# Antibody substitutions against the molybdopterin synthase sulfur carrier subunit

This site on the molybdopterin synthase sulfur carrier subunit posed a mixed chemical problem. A binder had to cover hydrophobic strands, accommodate scattered charges and hold a tail ending in two glycines, which offer no side chains to grip. All structures were modeled, so every binding effect is a prediction rather than a measurement.

Target sequence: MTTDNTIVVKFFARLREELDTATLEIEAEPGLTAGRLLQDLAAKGGNWAQLDGAQPVMIAVNQVMTKPEKELQAGDEVAFFPPVTGG

Starting antibody Fv: VH: QVQLVQSGAEVKKPGSSVKVSCKASGYEYDDLATSWVRQAPGQGLEYLGIIVPELGVYNYNEKFKGRVTITADKSTSTAYMELSSLRSEDTAVYYCARSKLPEYPDEDPEVVWGQGTMVTVSS VL: DVVMTQSPLSLPVTLGQPASISCRSSQSLQYKYGVNYLYWFQQRPGQSPRRLIYKGSNRDSGVPDRFSGSGSGTDFTLKISRVEAEDVGVYYCMQTFEFPYTFGQGTKLEIK

Here is the predicted structure of the unmutated complex.
Amino acid sequence: MTTDNTIVVKFFARLREELDTATLEIEAEPGLTAGRLLQDLAAKGGNWAQLDGAQPVMIAVNQVMTKPEKELQAGDEVAFFPPVTGG
Amino acid sequence: QVQLVQSGAEVKKPGSSVKVSCKASGYEYDDLATSWVRQAPGQGLEYLGIIVPELGVYNYNEKFKGRVTITADKSTSTAYMELSSLRSEDTAVYYCARSKLPEYPDEDPEVVWGQGTMVTVSS
Amino acid sequence: DVVMTQSPLSLPVTLGQPASISCRSSQSLQYKYGVNYLYWFQQRPGQSPRRLIYKGSNRDSGVPDRFSGSGSGTDFTLKISRVEAEDVGVYYCMQTFEFPYTFGQGTKLEIK
């Protein structure tokens, strides 16, 4: 029973394939934002560095697209995916 | 090659709703974003919203929030846009557009447009 | 919302002559490493829009090389080096830097 203080992070498309990771669980911490989480993950190096690369990474929290400043809470589901063009 | 086929033209009365479908054929991948854009007669393009069905993620232009609903059925490769409480100014051609999410660093995937669906709102 | 302003709105051009369309955004569309989230579309009479240029200056597959995009930040230009009859239509810029994505008003290109 560890879901009380966890955030589920999901990766899609190119990110899922290049990171060889579909899902991560991390511990929530006070003040953690989606943007800081991306920076922390990018610091892992290798293919993870692309999370802080030339192409922005789109962010959704609990299925709603959001900005990097969004503060994360325990129980949140965070999705990262490449930019999409609407036409 | 992917084609997007939209449902046929509709004539609606004010206050009613319309639901336009957008089916992908030749579809070989399930990581697609679908956008909805409209164009009133003789006017420019206006963005309604986007859905990424694989993620269950969506966003709507707040101008239409409360009246627009965008959904998808992954099993049929079909996206839908529903606009409620129709007014005469909602008369427009409604387009869907779809693209894959980028799979490679230098990729900006091709955007494919549906043929458009004319929705006419009149008494 | 990011406001996209095109000029001119009407552009009569003699066949074979160059055309230039300006697009200005109310905020910078530039991301890291100089990537600009600005797109150009062509809509021929009676047709759906077609993307011409992505990320400021990159030509889509099948787009003639007489079309070019330039600019950065808030100011962008679409150029047609020699206008042909098939180029008649309305041209739109669009930004995808910030949701909702927004279009310019359109520039109607006509042969005079």
């Amino acid at each position: 029973m560890t879901t009380d203080n966890t955030i589920v992070v999901k990766f899609f498309a190119r990110l899922r394939e290049e990171l060889d990771t579909a899902t991560l669980e991390i511990e929530a911490e006070p003040g953690l934002t989606a943007g800081r989480l991306l920076q922390d993950l990018a610091a892992k190096g290798g293919n993870w560095a692309q999370l802080d690369g030339a192409q922005p990474v789109m962010i959704a929290v609990n299925q709603v697209m959001t900005k990097p400043e969004k503060e994360l809470q325990a129980g949140d589901e965070v999705a990262f995916f490449p930019p999409v063009t609407g036409g | 090659q992917v084609q997007l086929v939209q449902s046929g033209a509709e004539v609606k009365k004010p206050g009613s709703s319309v639901k336009v479908s957008c089916k992908a054929s030749g579809y070989e991948y399930d990581d697609l974003a679908t956008s909805w854009v409209r164009q009133a007669p003789g006017q420019g393009l206006e963005y309604l919203g986007i859905i990424v069905p694989e993620l269950g993620v969506y966003n709507y232009n707040e101008k239409f929030k409360g009246r627009v609903t965008i959904t998808a059925d992954k099993s049929t490769s079909t996206a839908y846009m529903e606009l409620s409480s129709l007014r005469s100014e909602d008369t427009a051609v409604y387009y869907c557009a779809r693209s894959k999410l980028p799979e490679y660093p230098d990729e900006d995937p091709e955007v494919v447009w549906g043929q458009g669906t004319m929705v006419t709102v009149s008494s | 919302d990011v406001v996209m302003t095109q000029s001119p709105l009407s552009l009569p051009v003699t066949l074979g002559q160059p055309a230039s369309i300006s697009c200005r955004s109310s905020q910078s569309l530039q991301y890291k490493y100089g990537v600009n989230y600005l797109y150009w579309f062509q809509q021929r009479p009676g047709q759906s829009p077609r993307r011409l240029i992505y990320k400021g200056s990159n030509r889509d597959s099948g787009v003639p090389d007489r079309f070019s995009g330039s600019g950065s930040g808030t100011d962008f230009t679409l150029k047609i080096s020699r206008v042909e009859a098939e180029d008649v239509g309305v041209y739109y810029c669009m930004q995808t830097f910030e949701f909702p994505y927004t279009f310019g008003q359109g520039t109607k290109l006509e042969i005079k």

Numbering runs sequentially along each chain. Each design was built on and compared with the parent sequence, the best one up to that point.

## Glutamate in place of heavy-chain Pro102

Heavy-chain Pro102, in CDR-H3, rested against target Pro82. Glutamate produced much tighter predicted binding and entered the parent sequence. Its backbone hydrogen-bonded to target Gln55 and Pro83, while its loop neighbors gained contacts with target Arg14 and Gln55. Removing proline's ring, which restricts the backbone and leaves it no amide hydrogen, probably let the loop fit better.

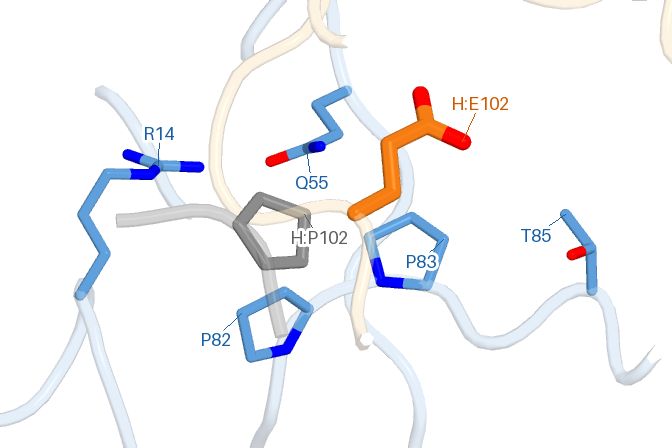
Glutamate (orange) in place of heavy-chain Pro102 (gray), with target Arg14, Gln55, Pro82 and Pro83 (blue). Dashes in these pictures mark polar contacts in a single prediction; a bond that most other predictions lack is treated as absent in the text.

## Alanine, aspartate and aspartate in place of heavy-chain Ser99, heavy-chain Glu103 and light-chain Glu98

In CDR-H3, Ser99 hydrogen-bonded to the target Gly86 backbone and Glu103 engaged target Arg14. In CDR-L3, Glu98 formed a salt bridge with target Lys67. All told, the variant was predicted to bind about the same and was not kept. The serine's bond disappeared, but the aspartates retained a backbone bond to Arg14 and the salt bridge, suggesting that shorter acids sufficed.

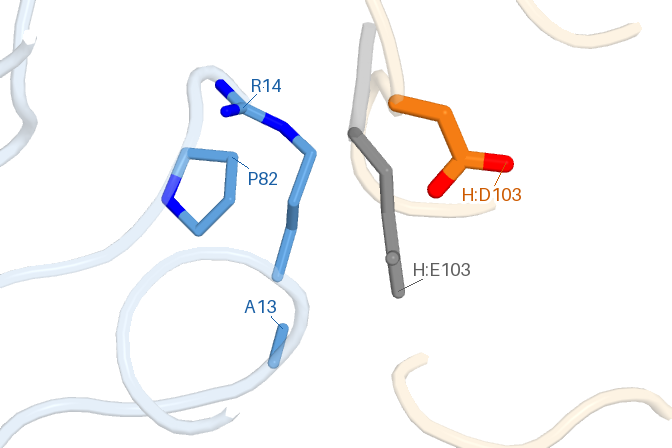
Aspartate in place of heavy-chain Glu103, with target Ala13, Arg14 and Pro82.

## Methionine in place of heavy-chain Asn59

Heavy-chain Asn59, in CDR-H2, touched target Met65 and hydrogen-bonded to its backbone. With methionine, the modeled interaction was weakened. The new side chain lay against target Met65 and Thr66, which apparently did not repay the lost bond.

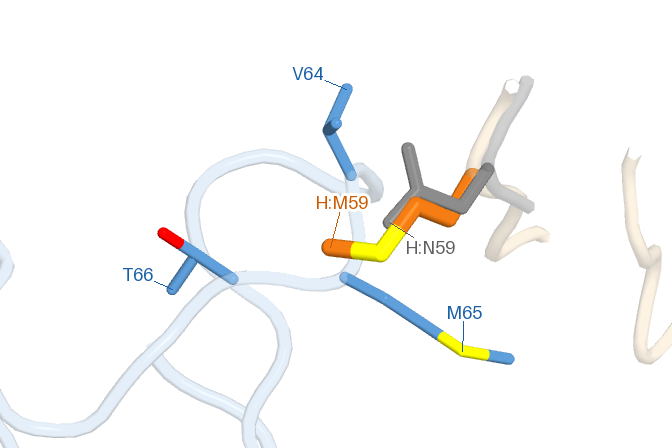
Methionine in place of heavy-chain Asn59, with target Val64, Met65 and Thr66.

## Leucine in place of light-chain Val35

Light-chain Val35, in CDR-L1, had no consistent target contact. With leucine, predicted engagement was comparable, and the parent sequence stood. Leucine only grazed target Ala54, probably too lightly to matter.

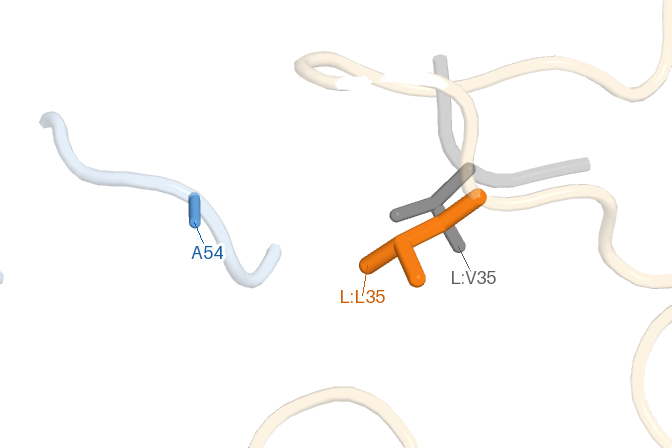
Leucine in place of light-chain Val35, with target Ala54.

## Isoleucine in place of light-chain Lys32

Light-chain Lys32, in CDR-L1, held target Asp52 through a salt bridge and a hydrogen bond to its backbone. The isoleucine variant was expected to bind far less avidly than the parent sequence. Isoleucine lay against target Gly53 instead, and its inability to supply either polar interaction was the likely cause.

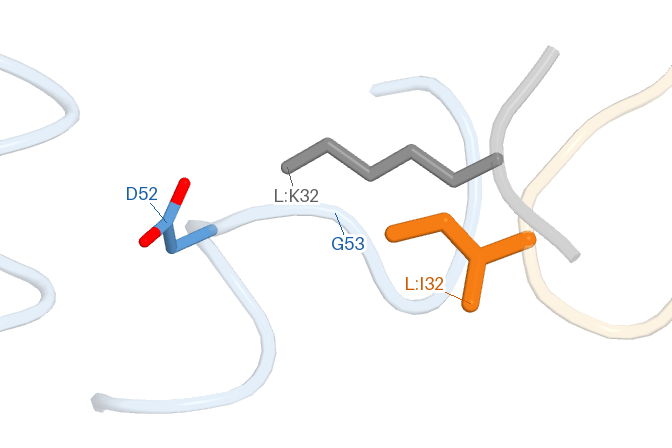
Isoleucine in place of light-chain Lys32, with target Asp52 and Gly53.

## Threonine in place of light-chain Lys32

Threonine next replaced the same lysine, the partner of target Asp52. Predicted affinity was reduced. Threonine hydrogen-bonded to the target Gly53 backbone, perhaps explaining why it cost less than isoleucine, but it too lacked a charge to pair with Asp52.

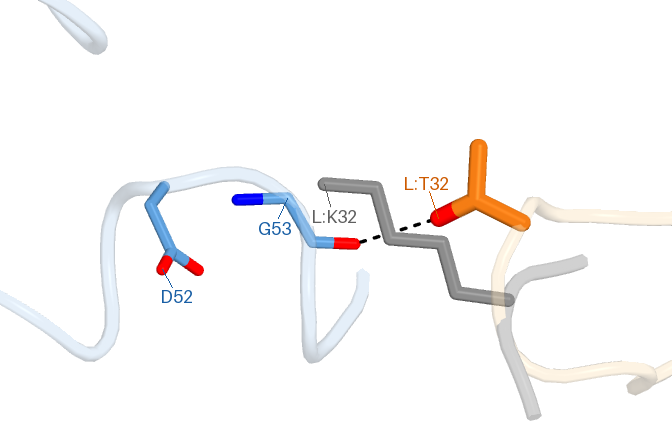
Threonine in place of light-chain Lys32, with target Asp52 and Gly53.

## Lysine in place of heavy-chain Asp30

Heavy-chain Asp30, in CDR-H1, made no lasting contact with the target. Lysine produced equivalent predicted binding and was not adopted. It found no partner either, so the charge reversal probably fell outside the interface.

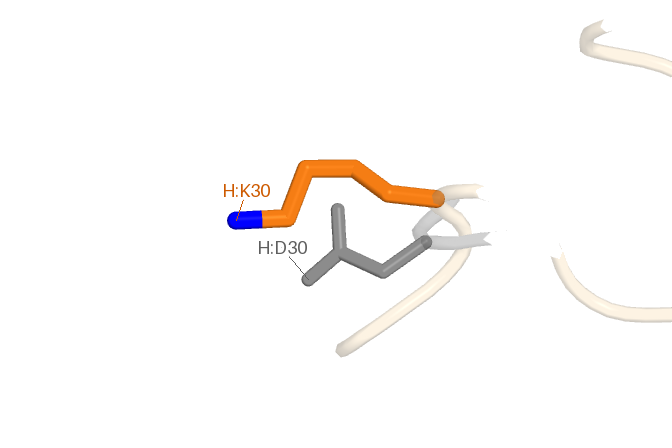
Lysine in place of heavy-chain Asp30, with no target residue near enough to draw.

## Histidine in place of light-chain Tyr31

Light-chain Tyr31, in CDR-L1, covered target Ala54, Gln55 and Pro56. Overall, the histidine variant was computed to bind no differently, leaving the parent sequence unchanged. Histidine still covered Gln55 and Pro56 and hydrogen-bonded to the Ala54 backbone, suggesting that another flat ring could serve.

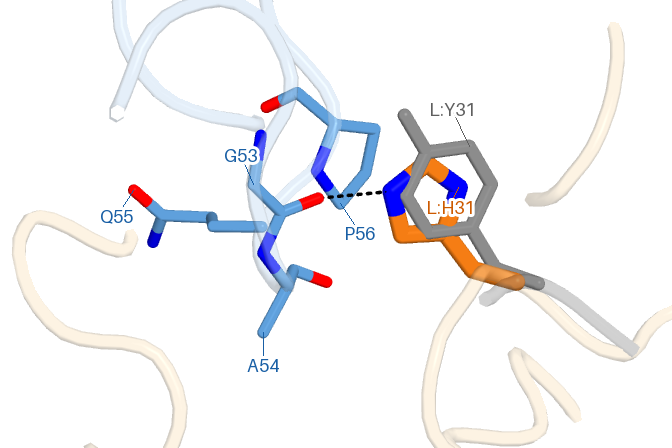
Histidine in place of light-chain Tyr31, with target Ala54, Gln55 and Pro56.

## Glutamine in place of heavy-chain Tyr58

Heavy-chain Tyr58, in CDR-H2, paired backbone to backbone with target Gln63 and Met65 and leaned on Gln63 and Val64. With glutamine, the predicted interaction was greatly weakened. Of those contacts, only the bond to Gln63 survived. The ring may have both supplied packing and steadied the backbone pairing.

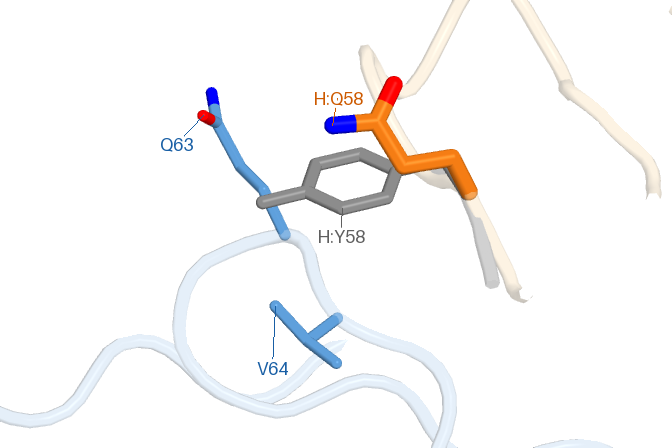
Glutamine in place of heavy-chain Tyr58, with target Gln63 and Val64.

## Arginine in place of light-chain Tyr31

Arginine replaced the light-chain tyrosine that spanned target Ala54 to Pro56. Modeled engagement fell relative to the parent sequence. Arginine kept only the Pro56 contact, so a flexible side chain apparently covered this loop less well than either ring.

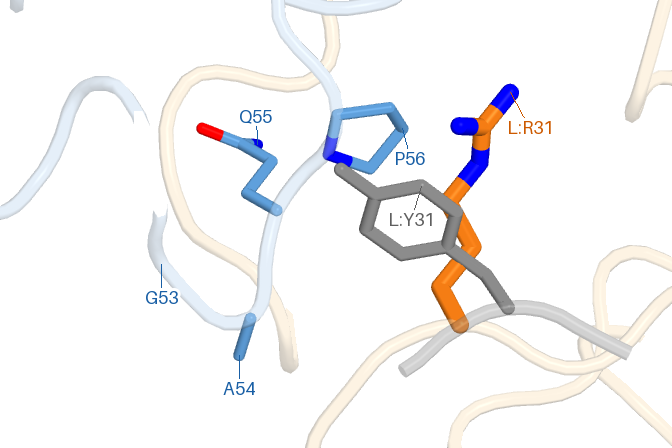
Arginine in place of light-chain Tyr31, with target Ala54, Gln55 and Pro56.

## Tyrosine, leucine and tyrosine in place of heavy-chain Ile50, Gly56 and Val57

In CDR-H2, Ile50 touched target Met65 and Val84, Gly56 skimmed target Gln63, and Val57 nestled among target Ala60, Gln63, Met65 and Phe81. This design was expected to bind less avidly than the parent sequence. Heavy-chain Tyr57 gained a hydrogen bond to target Glu77, but neither new tyrosine kept the Met65 contact, and heavy-chain Tyr58 lost its hold on target Gln63 and Val64. The combined bulk may have displaced the loop.

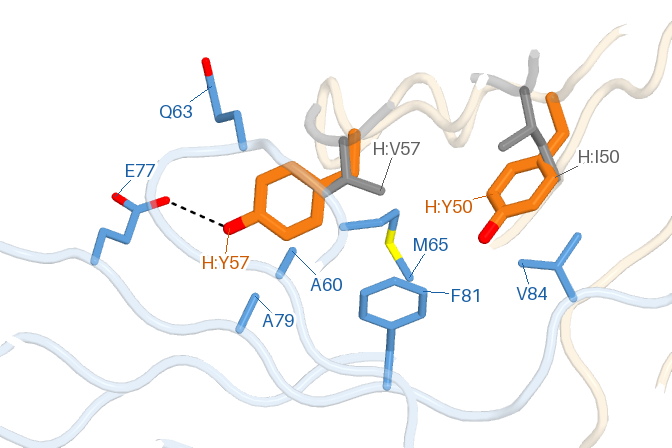
Tyrosines in place of heavy-chain Ile50 and Val57, with target Ala60, Gln63, Met65, Glu77, Phe81 and Val84.

## Valine, tyrosine and leucine in place of heavy-chain Leu55, Val57 and Glu102

Heavy-chain Leu55 lay against target Phe12 and Phe81, heavy-chain Val57 occupied the adjoining patch, and heavy-chain Glu102 bonded to target Gln55 and Pro83. Computed affinity after these substitutions was reduced. Valine lost Phe81 and tyrosine lost target Gln63 and Met65, although leucine kept the Pro83 bond. Heavy-chain Tyr58 again lost contacts, which suggested the recurring tyrosine as a cause without isolating it.

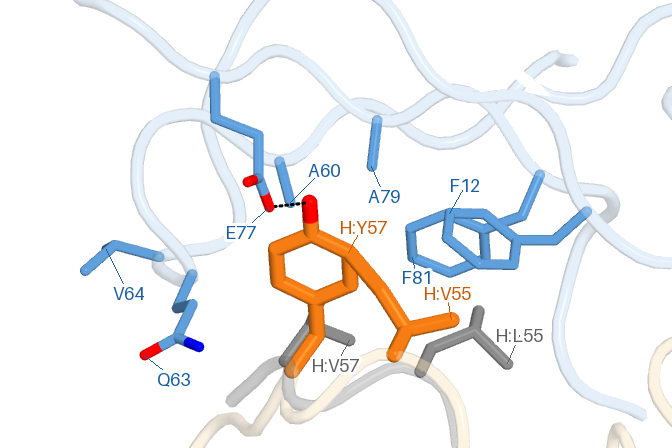
Valine and tyrosine in place of heavy-chain Leu55 and Val57, with target Phe12, Ala60, Gln63 and Phe81.

## Leucine, methionine and leucine in place of heavy-chain Val57, Tyr58 and Ala97

Heavy-chain Val57 and Tyr58 gripped the region around target Gln63, while Ala97, in CDR-H3, brushed target Gly86 and Gly87. Together the substitutions produced looser predicted binding. Heavy-chain Leu97 met Gly87, but heavy-chain Leu57 missed target Ala60 and Phe81, and heavy-chain Met58 lost the backbone pairing. Disruption of CDR-H2 was plausibly responsible, though no single substitution could be blamed.

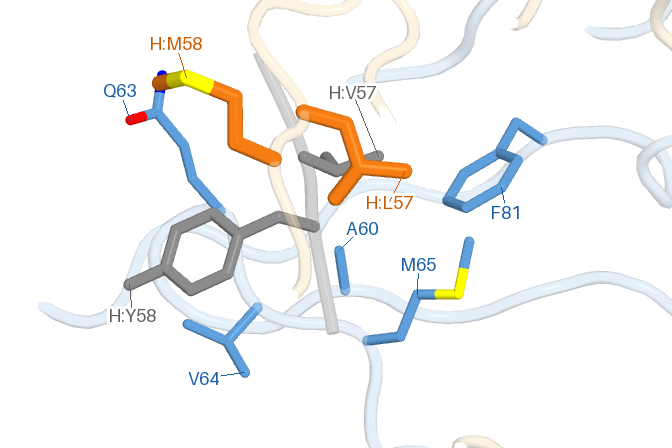
Leucine and methionine in place of heavy-chain Val57 and Tyr58, with target Ala60, Gln63, Val64, Met65 and Phe81.

## Leucine in place of light-chain Phe99

Light-chain Phe99, in CDR-L3, lacked a stable target contact. All told, the leucine variant was predicted to bind more strongly and became the parent sequence. Leucine reached target Met65, and contacts with target Thr85 and Gly86 appeared elsewhere, though a bond to target Val84 was lost. Its branched shape may have fitted the methionine better than the rigid ring did.

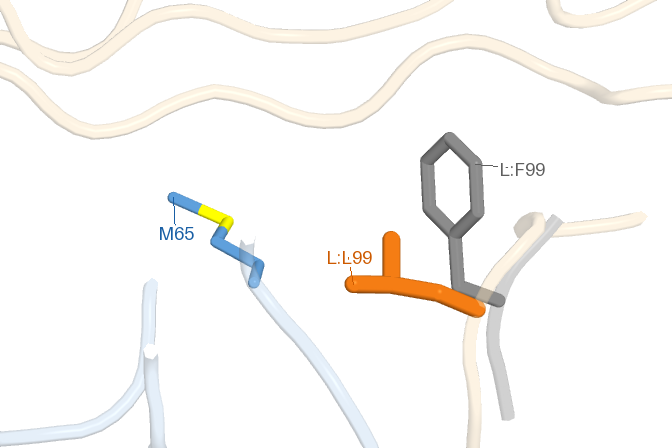
Leucine in place of light-chain Phe99, with target Met65.

## Asparagine, arginine and glycine in place of heavy-chain Asp31, Lys100 and Pro109

Asp31, in CDR-H1, had no regular target partner. In CDR-H3, the Lys100 backbone hydrogen-bonded to target Thr85, which Pro109 also touched. The modeled interaction was strengthened, and all three substitutions were carried forward. Arginine added a backbone-to-backbone bond with Thr85, while glycine only grazed that residue and asparagine brushed target Ala13. CDR-H3 may have settled better along the tail, but individual contributions remained unresolved.

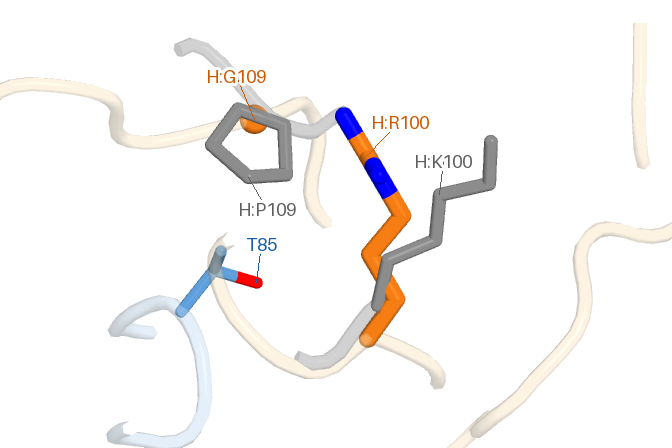
Arginine and glycine in place of heavy-chain Lys100 and Pro109, with target Thr85.

## Tyrosine, tyrosine and serine in place of heavy-chain Ser99, heavy-chain Glu102 and light-chain Thr96

Heavy-chain Ser99 now touched target Thr85, heavy-chain Glu102 engaged target Gln55, Pro83 and Thr85, and Thr96, in CDR-L3, skimmed target Gly86. Predicted engagement dropped far below that of the parent sequence. Heavy-chain Tyr99 bonded to the target Gly87 backbone, but heavy-chain Tyr102 lacked the Gln55 and Pro83 bonds, and heavy-chain Arg100 lost its backbone pairing with Thr85. The two rings may together have crowded the tail.

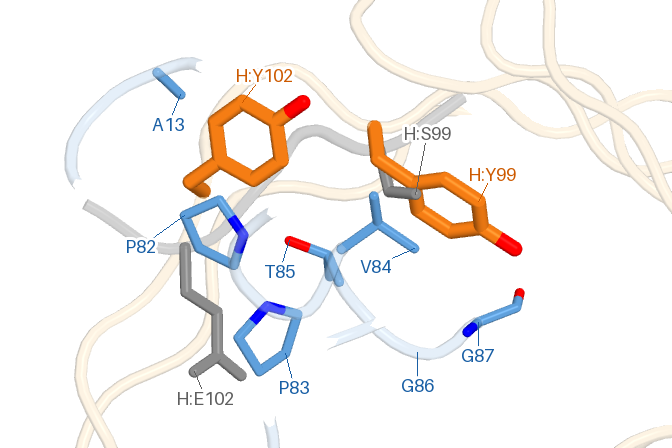
Tyrosines in place of heavy-chain Ser99 and Glu102, with target Ala13 and Pro82 through Gly87.

## The resulting design and what the predictions favored

The best design carried heavy-chain Asn31, Arg100, Glu102 and Gly109 with light-chain Leu99, and its predicted binding was far better than that of the starting antibody.

Final sequence: VH: QVQLVQSGAEVKKPGSSVKVSCKASGYEYDNLATSWVRQAPGQGLEYLGIIVPELGVYNYNEKFKGRVTITADKSTSTAYMELSSLRSEDTAVYYCARSRLEEYPDEDGEVVWGQGTMVTVSS VL: DVVMTQSPLSLPVTLGQPASISCRSSQSLQYKYGVNYLYWFQQRPGQSPRRLIYKGSNRDSGVPDRFSGSGSGTDFTLKISRVEAEDVGVYYCMQTFELPYTFGQGTKLEIK

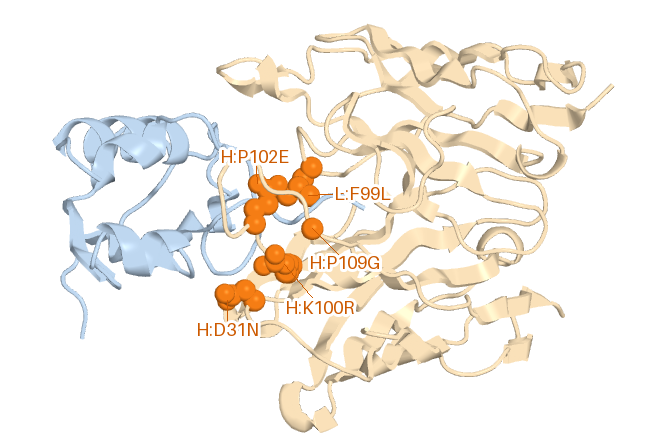
The final complex, with the target pale blue, the binder pale orange and the substituted side chains as orange spheres.

Along the target's tail, the predictions favored a CDR-H3 able to pair its backbone with Pro83 and Thr85. Glutamate rather than proline at heavy-chain position 102 gave the clearest gain, while the set containing heavy-chain Arg100 and Gly109 was tested only as a group.

On the hydrophobic face around target Met65 and Phe81, they favored modest aliphatic side chains at heavy-chain positions 50, 55 and 57 and light-chain position 99, supported by the ring of heavy-chain Tyr58 and the amide of heavy-chain Asn59. The target loop from Asp52 to Pro56 was best matched by a positive charge at light-chain position 32 and a flat ring at position 31.

The predictions argued against removing that charge, trading hydrogen bonds for hydrophobic contact, or loading CDR-H2 or CDR-H3 with several bulky residues at once.